User: A glutamate on a loop marks one side of a site on the head-tail joining protein from Herbaspirillum. How does this nanobody engage it?

Target: MKLAEDLTTFFRDFGENAHWQPSTGGQALDVLVIFDNPDDLVLGDQLLVQNTSTIMYVTGSLPGLAEEEVLTINGVQWRVQQPPKAVEDGKLTVAQIIEA

Starting nanobody: QVQLQESGGGLVQAGGSLRLSCAASGRISSFLGPGWYRQAPGKEREFVATIFGNVITNYADSVKGRFTISRDNAKNTVYLQMNSLKPEDTAVYYCAASSRFIVVDGKLAPGEPYWGQGTQVTVSS

Backbone model:
Amino acid sequence: MKLAEDLTTFFRDFGENAHWQPSTGGQALDVLVIFDNPDDLVLGDQLLVQNTSTIMYVTGSLPGLAEEEVLTINGVQWRVQQPPKAVEDGKLTVAQIIEA
Amino acid sequence: QVQLQESGGGLVQAGGSLRLSCAASGRISSFLGPGWYRQAPGKEREFVATIFGNVITNYADSVKGRFTISRDNAKNTVYLQMNSLKPEDTAVYYCAASSRFIVVDGKLAPGEPYWGQGTQVTVSS
């Protein structure tokens, strides 16, 4: 039996809302993303301070998202650090973000 | 901390089947993309399968079509169904899980995973 492919359920169960007002104007978007924010793990004698996180979203659900765009997740603004990259044969897209 | 406990290993004849289970302790929301890895004597640990959510599965070429990964979030458990087993599948099988993900060769993988202690699978010819 093939597992059901239901990306909507996956993002509902694990996702967080990302609010994006494109810098070029137009309609703001609210899209569920998987938000991988660094743990509180300490390496050596200090926390590696990284305001860098990764988001994963369904490819095409944030059309035109690009480097330097700003998203709001859980009330915090995040800036896209580099061009988003397609993964999983183009089904999903990932982007690195840093607190703006 | 997450603790992982594998079970279901054992001795089986070639062509046979086994089902491995990996029970996790800790918060279920921490298991975004668990997976299975294996290590045969004298070899490096190698990727076998991963599942992100219940929908994104990836398999090593050597096991495609024979192995199926699945998860039961209510039981906080990940399974590996192994069919058509071959002597080459003989290894210690490790469960890995993480709340983080990375990208390897365009595919999702667990980032900074926690590992189980392993369960031996031996396939006799």

Model: That glutamate, target E88, hydrogen-bonds to binder N58 in CDR2 and to the CDR3 backbone. Elsewhere, CDR1 meets target F10, F14 and I34, while CDR3 lies across target D36, M56 and V87. All structures and outcomes here come from computation, with no experimental test behind them.

User: Binder L32 in CDR1 rests against target F10, F14 and I34. Binder L108 in CDR3 touches target M56 and E88, with a backbone hydrogen bond to the latter. What does L32Y/L108R do?

Model: It is predicted to be strongly deleterious, and no reliable binding pose emerges. Tyrosine may crowd its patch, or arginine may suit the methionine surface poorly, but the effects cannot be separated.

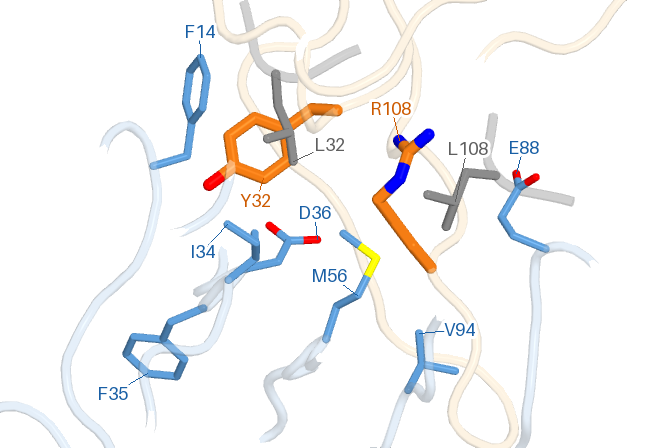
L32Y/L108R is laid onto the parent pose near target F14, I34, M56 and E88, with old side chains gray, new ones orange and target residues blue. Throughout, dashed lines are the polar contacts of just the one model drawn; a bond that most other predictions lack is treated as absent in the text.

User: Binder F31 in CDR1 grazes target F14, and binder V103 in CDR3 sits on target V87 and V94. What about F31I/V103A?

Model: This design underperforms in silico. I31 has no stable contact, A103 only brushes V87, and the pose shifts. Binder F52 gains target M56, but binder L32 loses F14 and binder K107 stops packing against target E88. Alanine probably underfills the valine surface, though F31I may contribute.

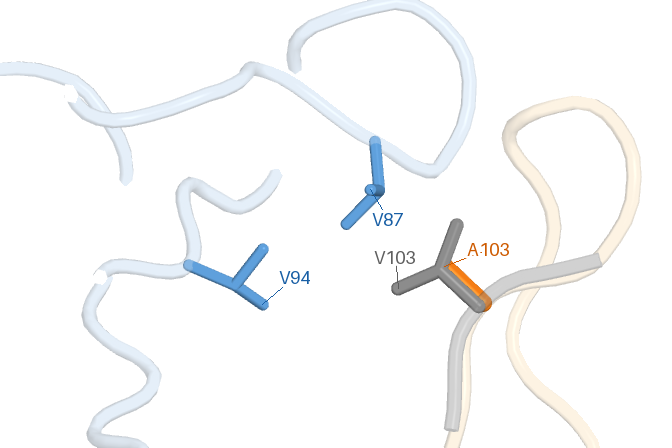
V103A is shown with target V87 and V94.

User: Binder K107 in CDR3 lies against target E88 and forms a salt bridge with target D89. How does L32K/K107T fare, which also replaces the leucine on the phenylalanine patch?

Model: The predicted loss is large. K32 keeps only target I34, and T107 skims E88 without the salt bridge, although binder F52 picks up target M56. Losing nonpolar cover and losing a charge pair could both matter.

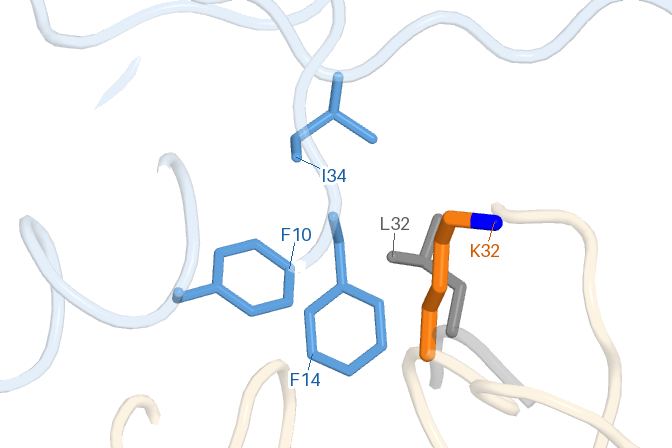
L32K is shown with target F10, F14 and I34.

User: And N58K/S99N? Binder N58 hydrogen-bonds to target E88, while binder S99 in CDR3 just reaches target D36.

Model: The pair is expected to hurt badly. K58 forms a salt bridge with E88 and N99 stays marginal, but packing is lost between binder I56 and target L92, and between binder K107 and E88. The new charge pair may not repay that disturbance, though neither edit is isolated.

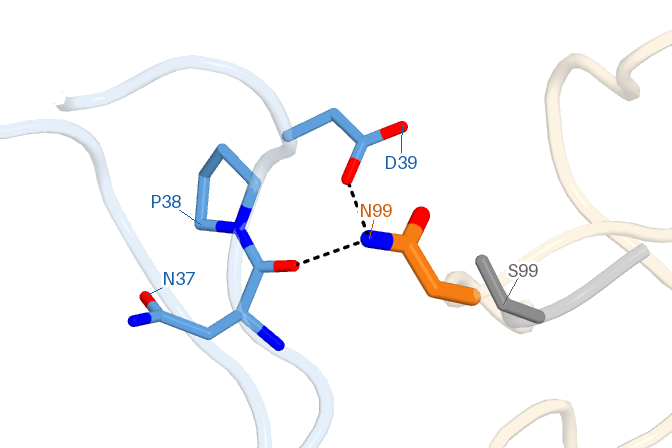
S99N appears beside target N37, P38 and D39.

User: Binder I56 in CDR2 nestles among target L7, E88 and L92. What if it changes along with the leucine on the phenylalanine patch, in L32N/I56Y?

Model: A large loss is predicted, and the nanobody cannot be placed with confidence. Plausibly asparagine is too polar for its patch, tyrosine too bulky for its niche, or both.

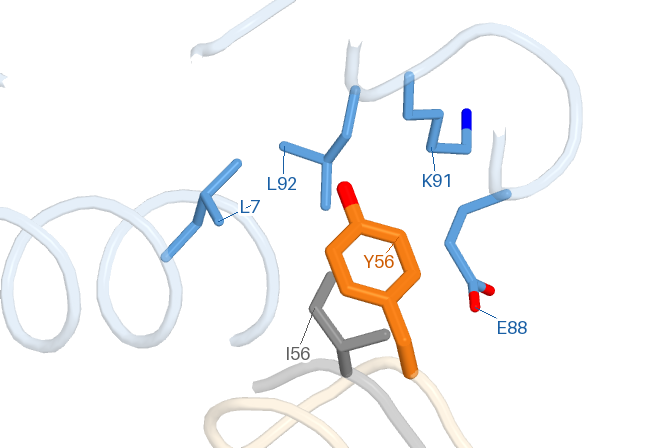
I56Y is shown among target L7, E88, K91 and L92.

User: Binder F52 in CDR2 lightly touches target F10, as binder S99 does target D36. What comes of F52R/S99G?

Model: It underperforms severely in silico, with no dependable pose. Arginine would bring charge to a nonpolar surface and glycine could loosen CDR3, but the original light contacts do not settle the cause.

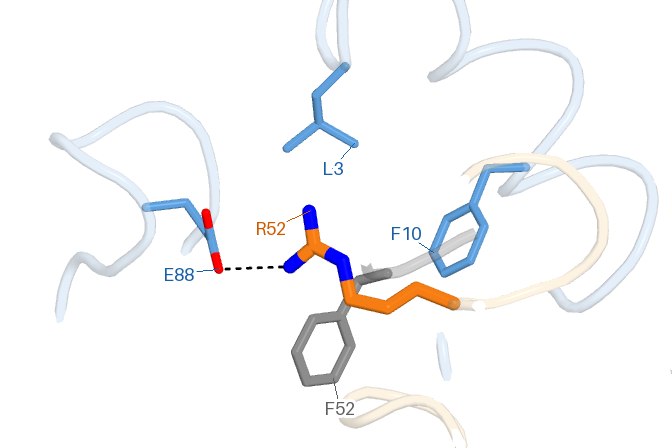
F52R is shown with target L3, F10 and E88.

User: Binder F101 in CDR3 lies on target D36, T54 and M56, and its backbone hydrogen-bonds to D36. What is predicted for F101D?

Model: This edit alone is predicted to be highly deleterious, leaving the pose uncertain. It removes a broad aromatic face and likely puts a negative charge where target D36 repels it.

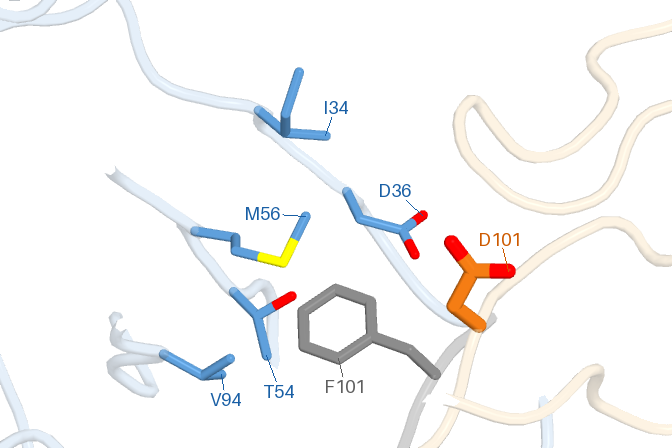
F101D is shown with target I34, D36, T54, M56 and V94.

User: How about N58R alone, replacing the binder asparagine that hydrogen-bonds to target E88?

Model: It is expected to hurt. R58 makes a salt bridge with E88, yet binder I56 again loses target L92, and binder K107 its packing on E88. The lysine design shows the same pattern, suggesting that a long cation here disturbs its neighbours.

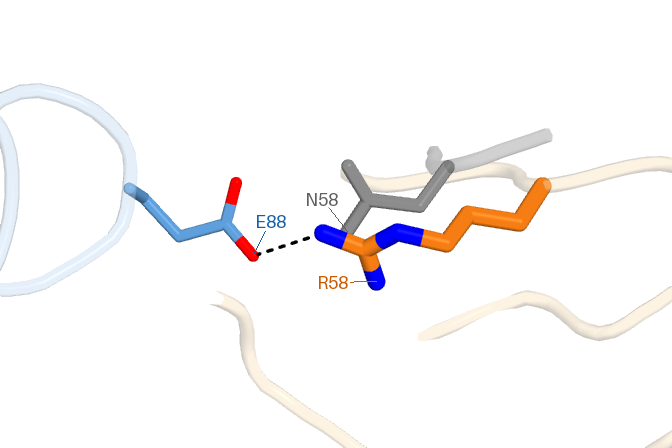
N58R appears with target E88.

User: Binder P110 in CDR3 has no persistent contact with the target. What does P110M do?

Model: It brings a predicted gain, and this design replaces the starting one as the parent sequence. M110 makes no lasting contact either, so the contacts do not explain it. Removing proline's backbone constraint might let CDR3 settle better.

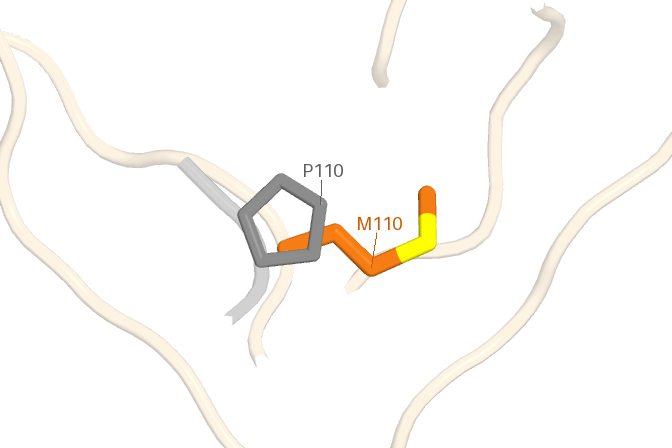
P110M is shown with no target residue near enough to draw.

User: What about L32V, where the binder leucine covers target F10, F14 and I34?

Model: It underperforms the parent sequence by a wide margin in silico. V32 only grazes F10 and I34, although binder L108 adds target V87. Valine is nonpolar but a carbon shorter, so reach appears to matter.

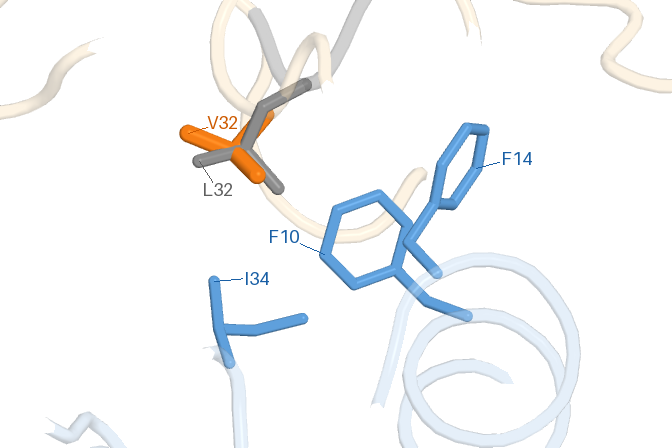
L32V is shown against target F10, F14 and I34.

User: And L32K by itself, on that same patch?

Model: A large predicted loss follows. K32 lies against target F14 and I34 but not F10, which binder F52 also lets go. Binder I56 gains target L7, and binder F101 a backbone hydrogen bond to target D36. Lysine has the length, but its charged tip probably suits this greasy patch poorly.

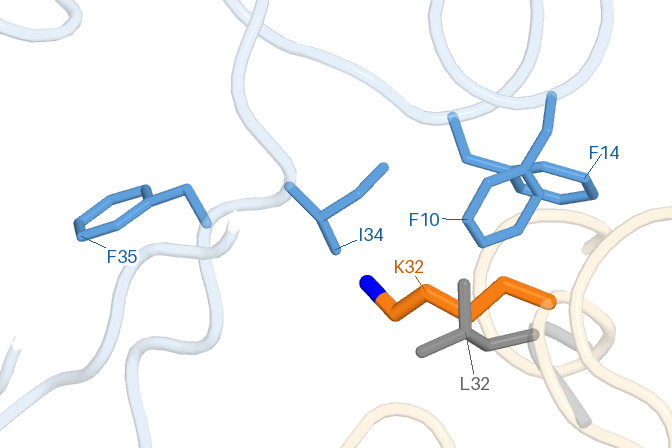
L32K appears with target F10, F14, I34 and F35.

User: Binder N58 and L108 both hydrogen-bond to target E88, and L108 also leans on target M56. How does N58E/L108G do?

Model: It is predicted to be very deleterious, and no convincing pose is found. Glutamate could repel E88, while glycine removes the side chain covering M56. Either might be responsible.

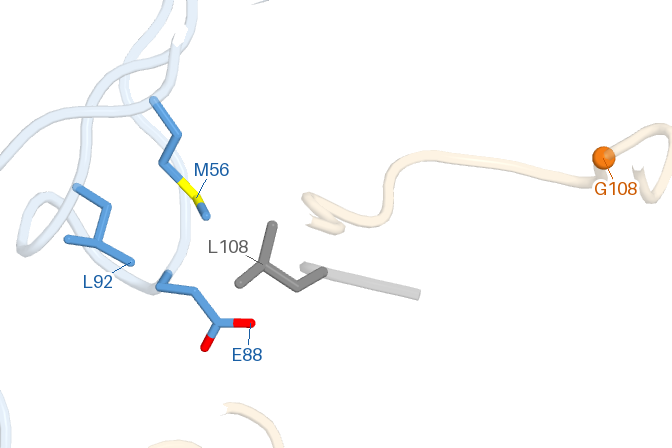
L108G is overlaid on the parent pose with target M56, E88 and L92.

User: In binder CDR3, I102 has no stable target contact, and G106 bonds backbone to backbone with target E88. What about I102R/G106D?

Model: This design outperforms the parent sequence in silico, and both edits carry forward. D106 keeps the backbone hydrogen bond and adds a salt bridge to target K85, while R102 makes no steady contact. The added charge pair is a plausible reason, but I102R may contribute too.

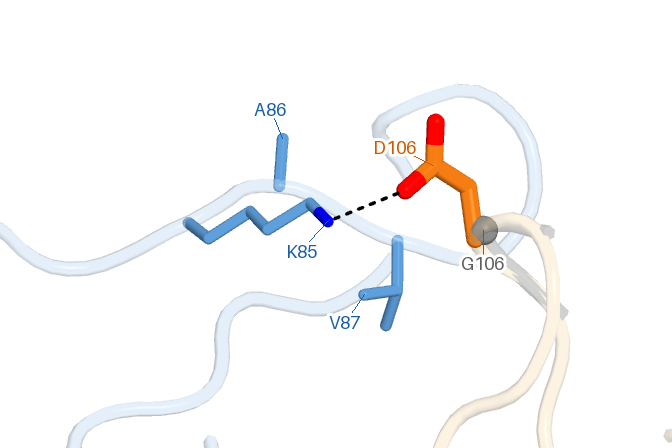
G106D is shown beside target K85, A86 and V87.

User: Binder P34 in CDR1 makes no consistent contact with the target. What happens with P34A?

Model: It is predicted to be beneficial and joins the parent sequence. A34 has no consistent contact either, so any explanation is speculative. Alanine restores a backbone NH and may better support the fold around CDR1.

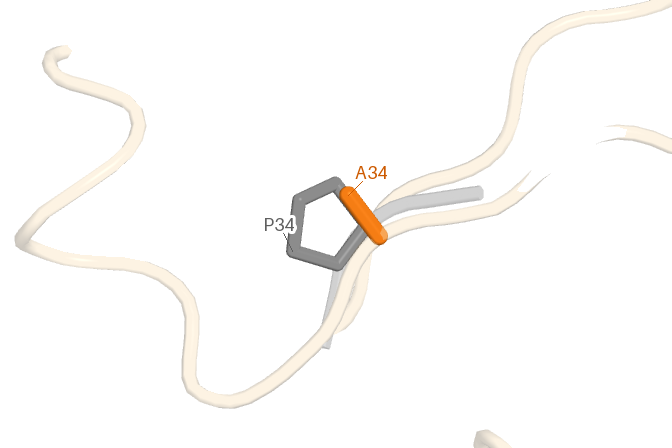
P34A is shown without target residues, as none lies close enough.

User: Binder L32 still covers target F10, F14 and I34. What does L32W do?

Model: It is expected to hurt greatly. W32 retains only F14, although binder F101 gains a backbone hydrogen bond to target D36. The rigid indole is probably too large to sit as leucine does. Together with valine and lysine, this suggests that the patch selects for both shape and nonpolar character.

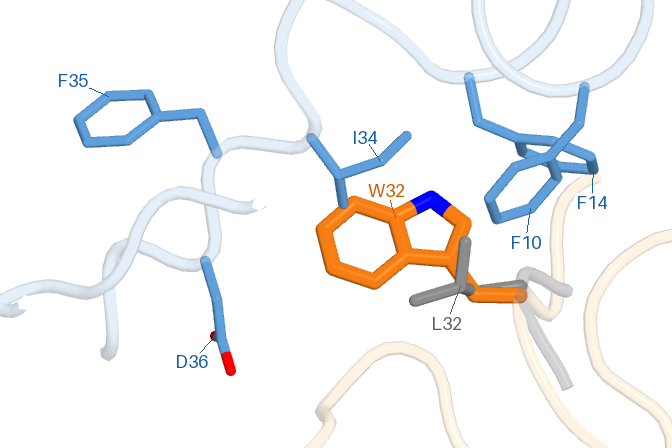
L32W is shown with target F10, F14, I34, F35 and D36.

User: Binder K107 lies along target E88 and pairs with target D89. What about K107R?

Model: The edit is predicted to be neutral, so the parent sequence keeps lysine. R107 still rests on E88 and forms salt bridges with both E88 and D89. Either cation seems adequate, perhaps because an extra salt bridge is worth little where water competes for the charges.

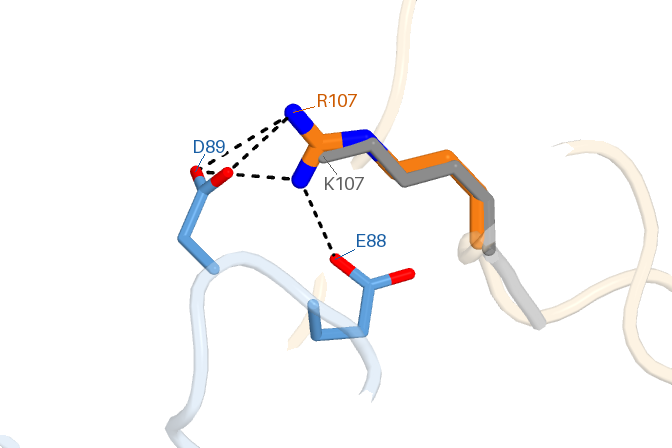
K107R appears with target E88 and D89.

User: Which design is best overall?

Model: The one carrying P34A/I102R/G106D/P110M. It far outperforms the starting nanobody in silico, and its interface is modelled with confidence.

Its sequence: QVQLQESGGGLVQAGGSLRLSCAASGRISSFLGAGWYRQAPGKEREFVATIFGNVITNYADSVKGRFTISRDNAKNTVYLQMNSLKPEDTAVYYCAASSRFRVVDDKLAMGEPYWGQGTQVTVSS

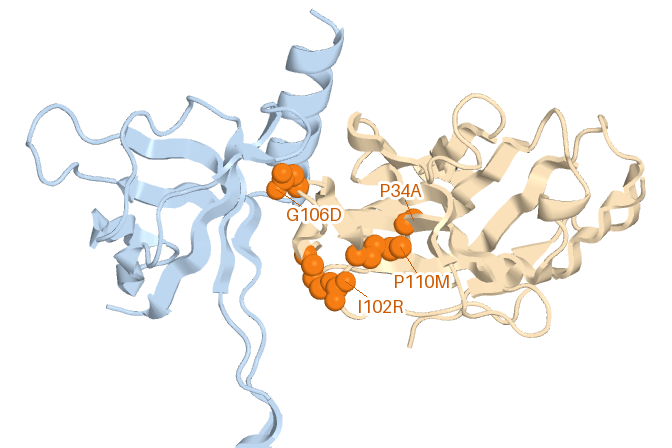
The whole final complex has the target in pale blue, the binder in pale orange and the side chains that differ from the start as orange spheres.

User: What does this target want from a binder?

Model: The predictions favor closely fitted nonpolar side chains, most clearly leucine at binder position 32, on target F10, F14 and I34, and phenylalanine at binder position 101, over target I34, D36, T54 and M56. Binder F52, I56, V103 and L108 extend that packing, though the evidence for them comes only from paired edits.

Around this core, they favor a short, neutral hydrogen-bonding partner for target E88 at binder position 58, with backbone bonds from positions 106 and 108. Charges are complementary: binder D106 faces target K85, lysine or arginine at binder position 107 faces target D89, and the unedited binder R100 faces target D36. Away from the contacts, alanine at binder position 34 and methionine at 110 are preferred to proline.

They argue against shorter, bulkier or charged residues at binder position 32, aspartate at 101, and a long cation at 58 that gains a salt bridge at the expense of neighbouring packing.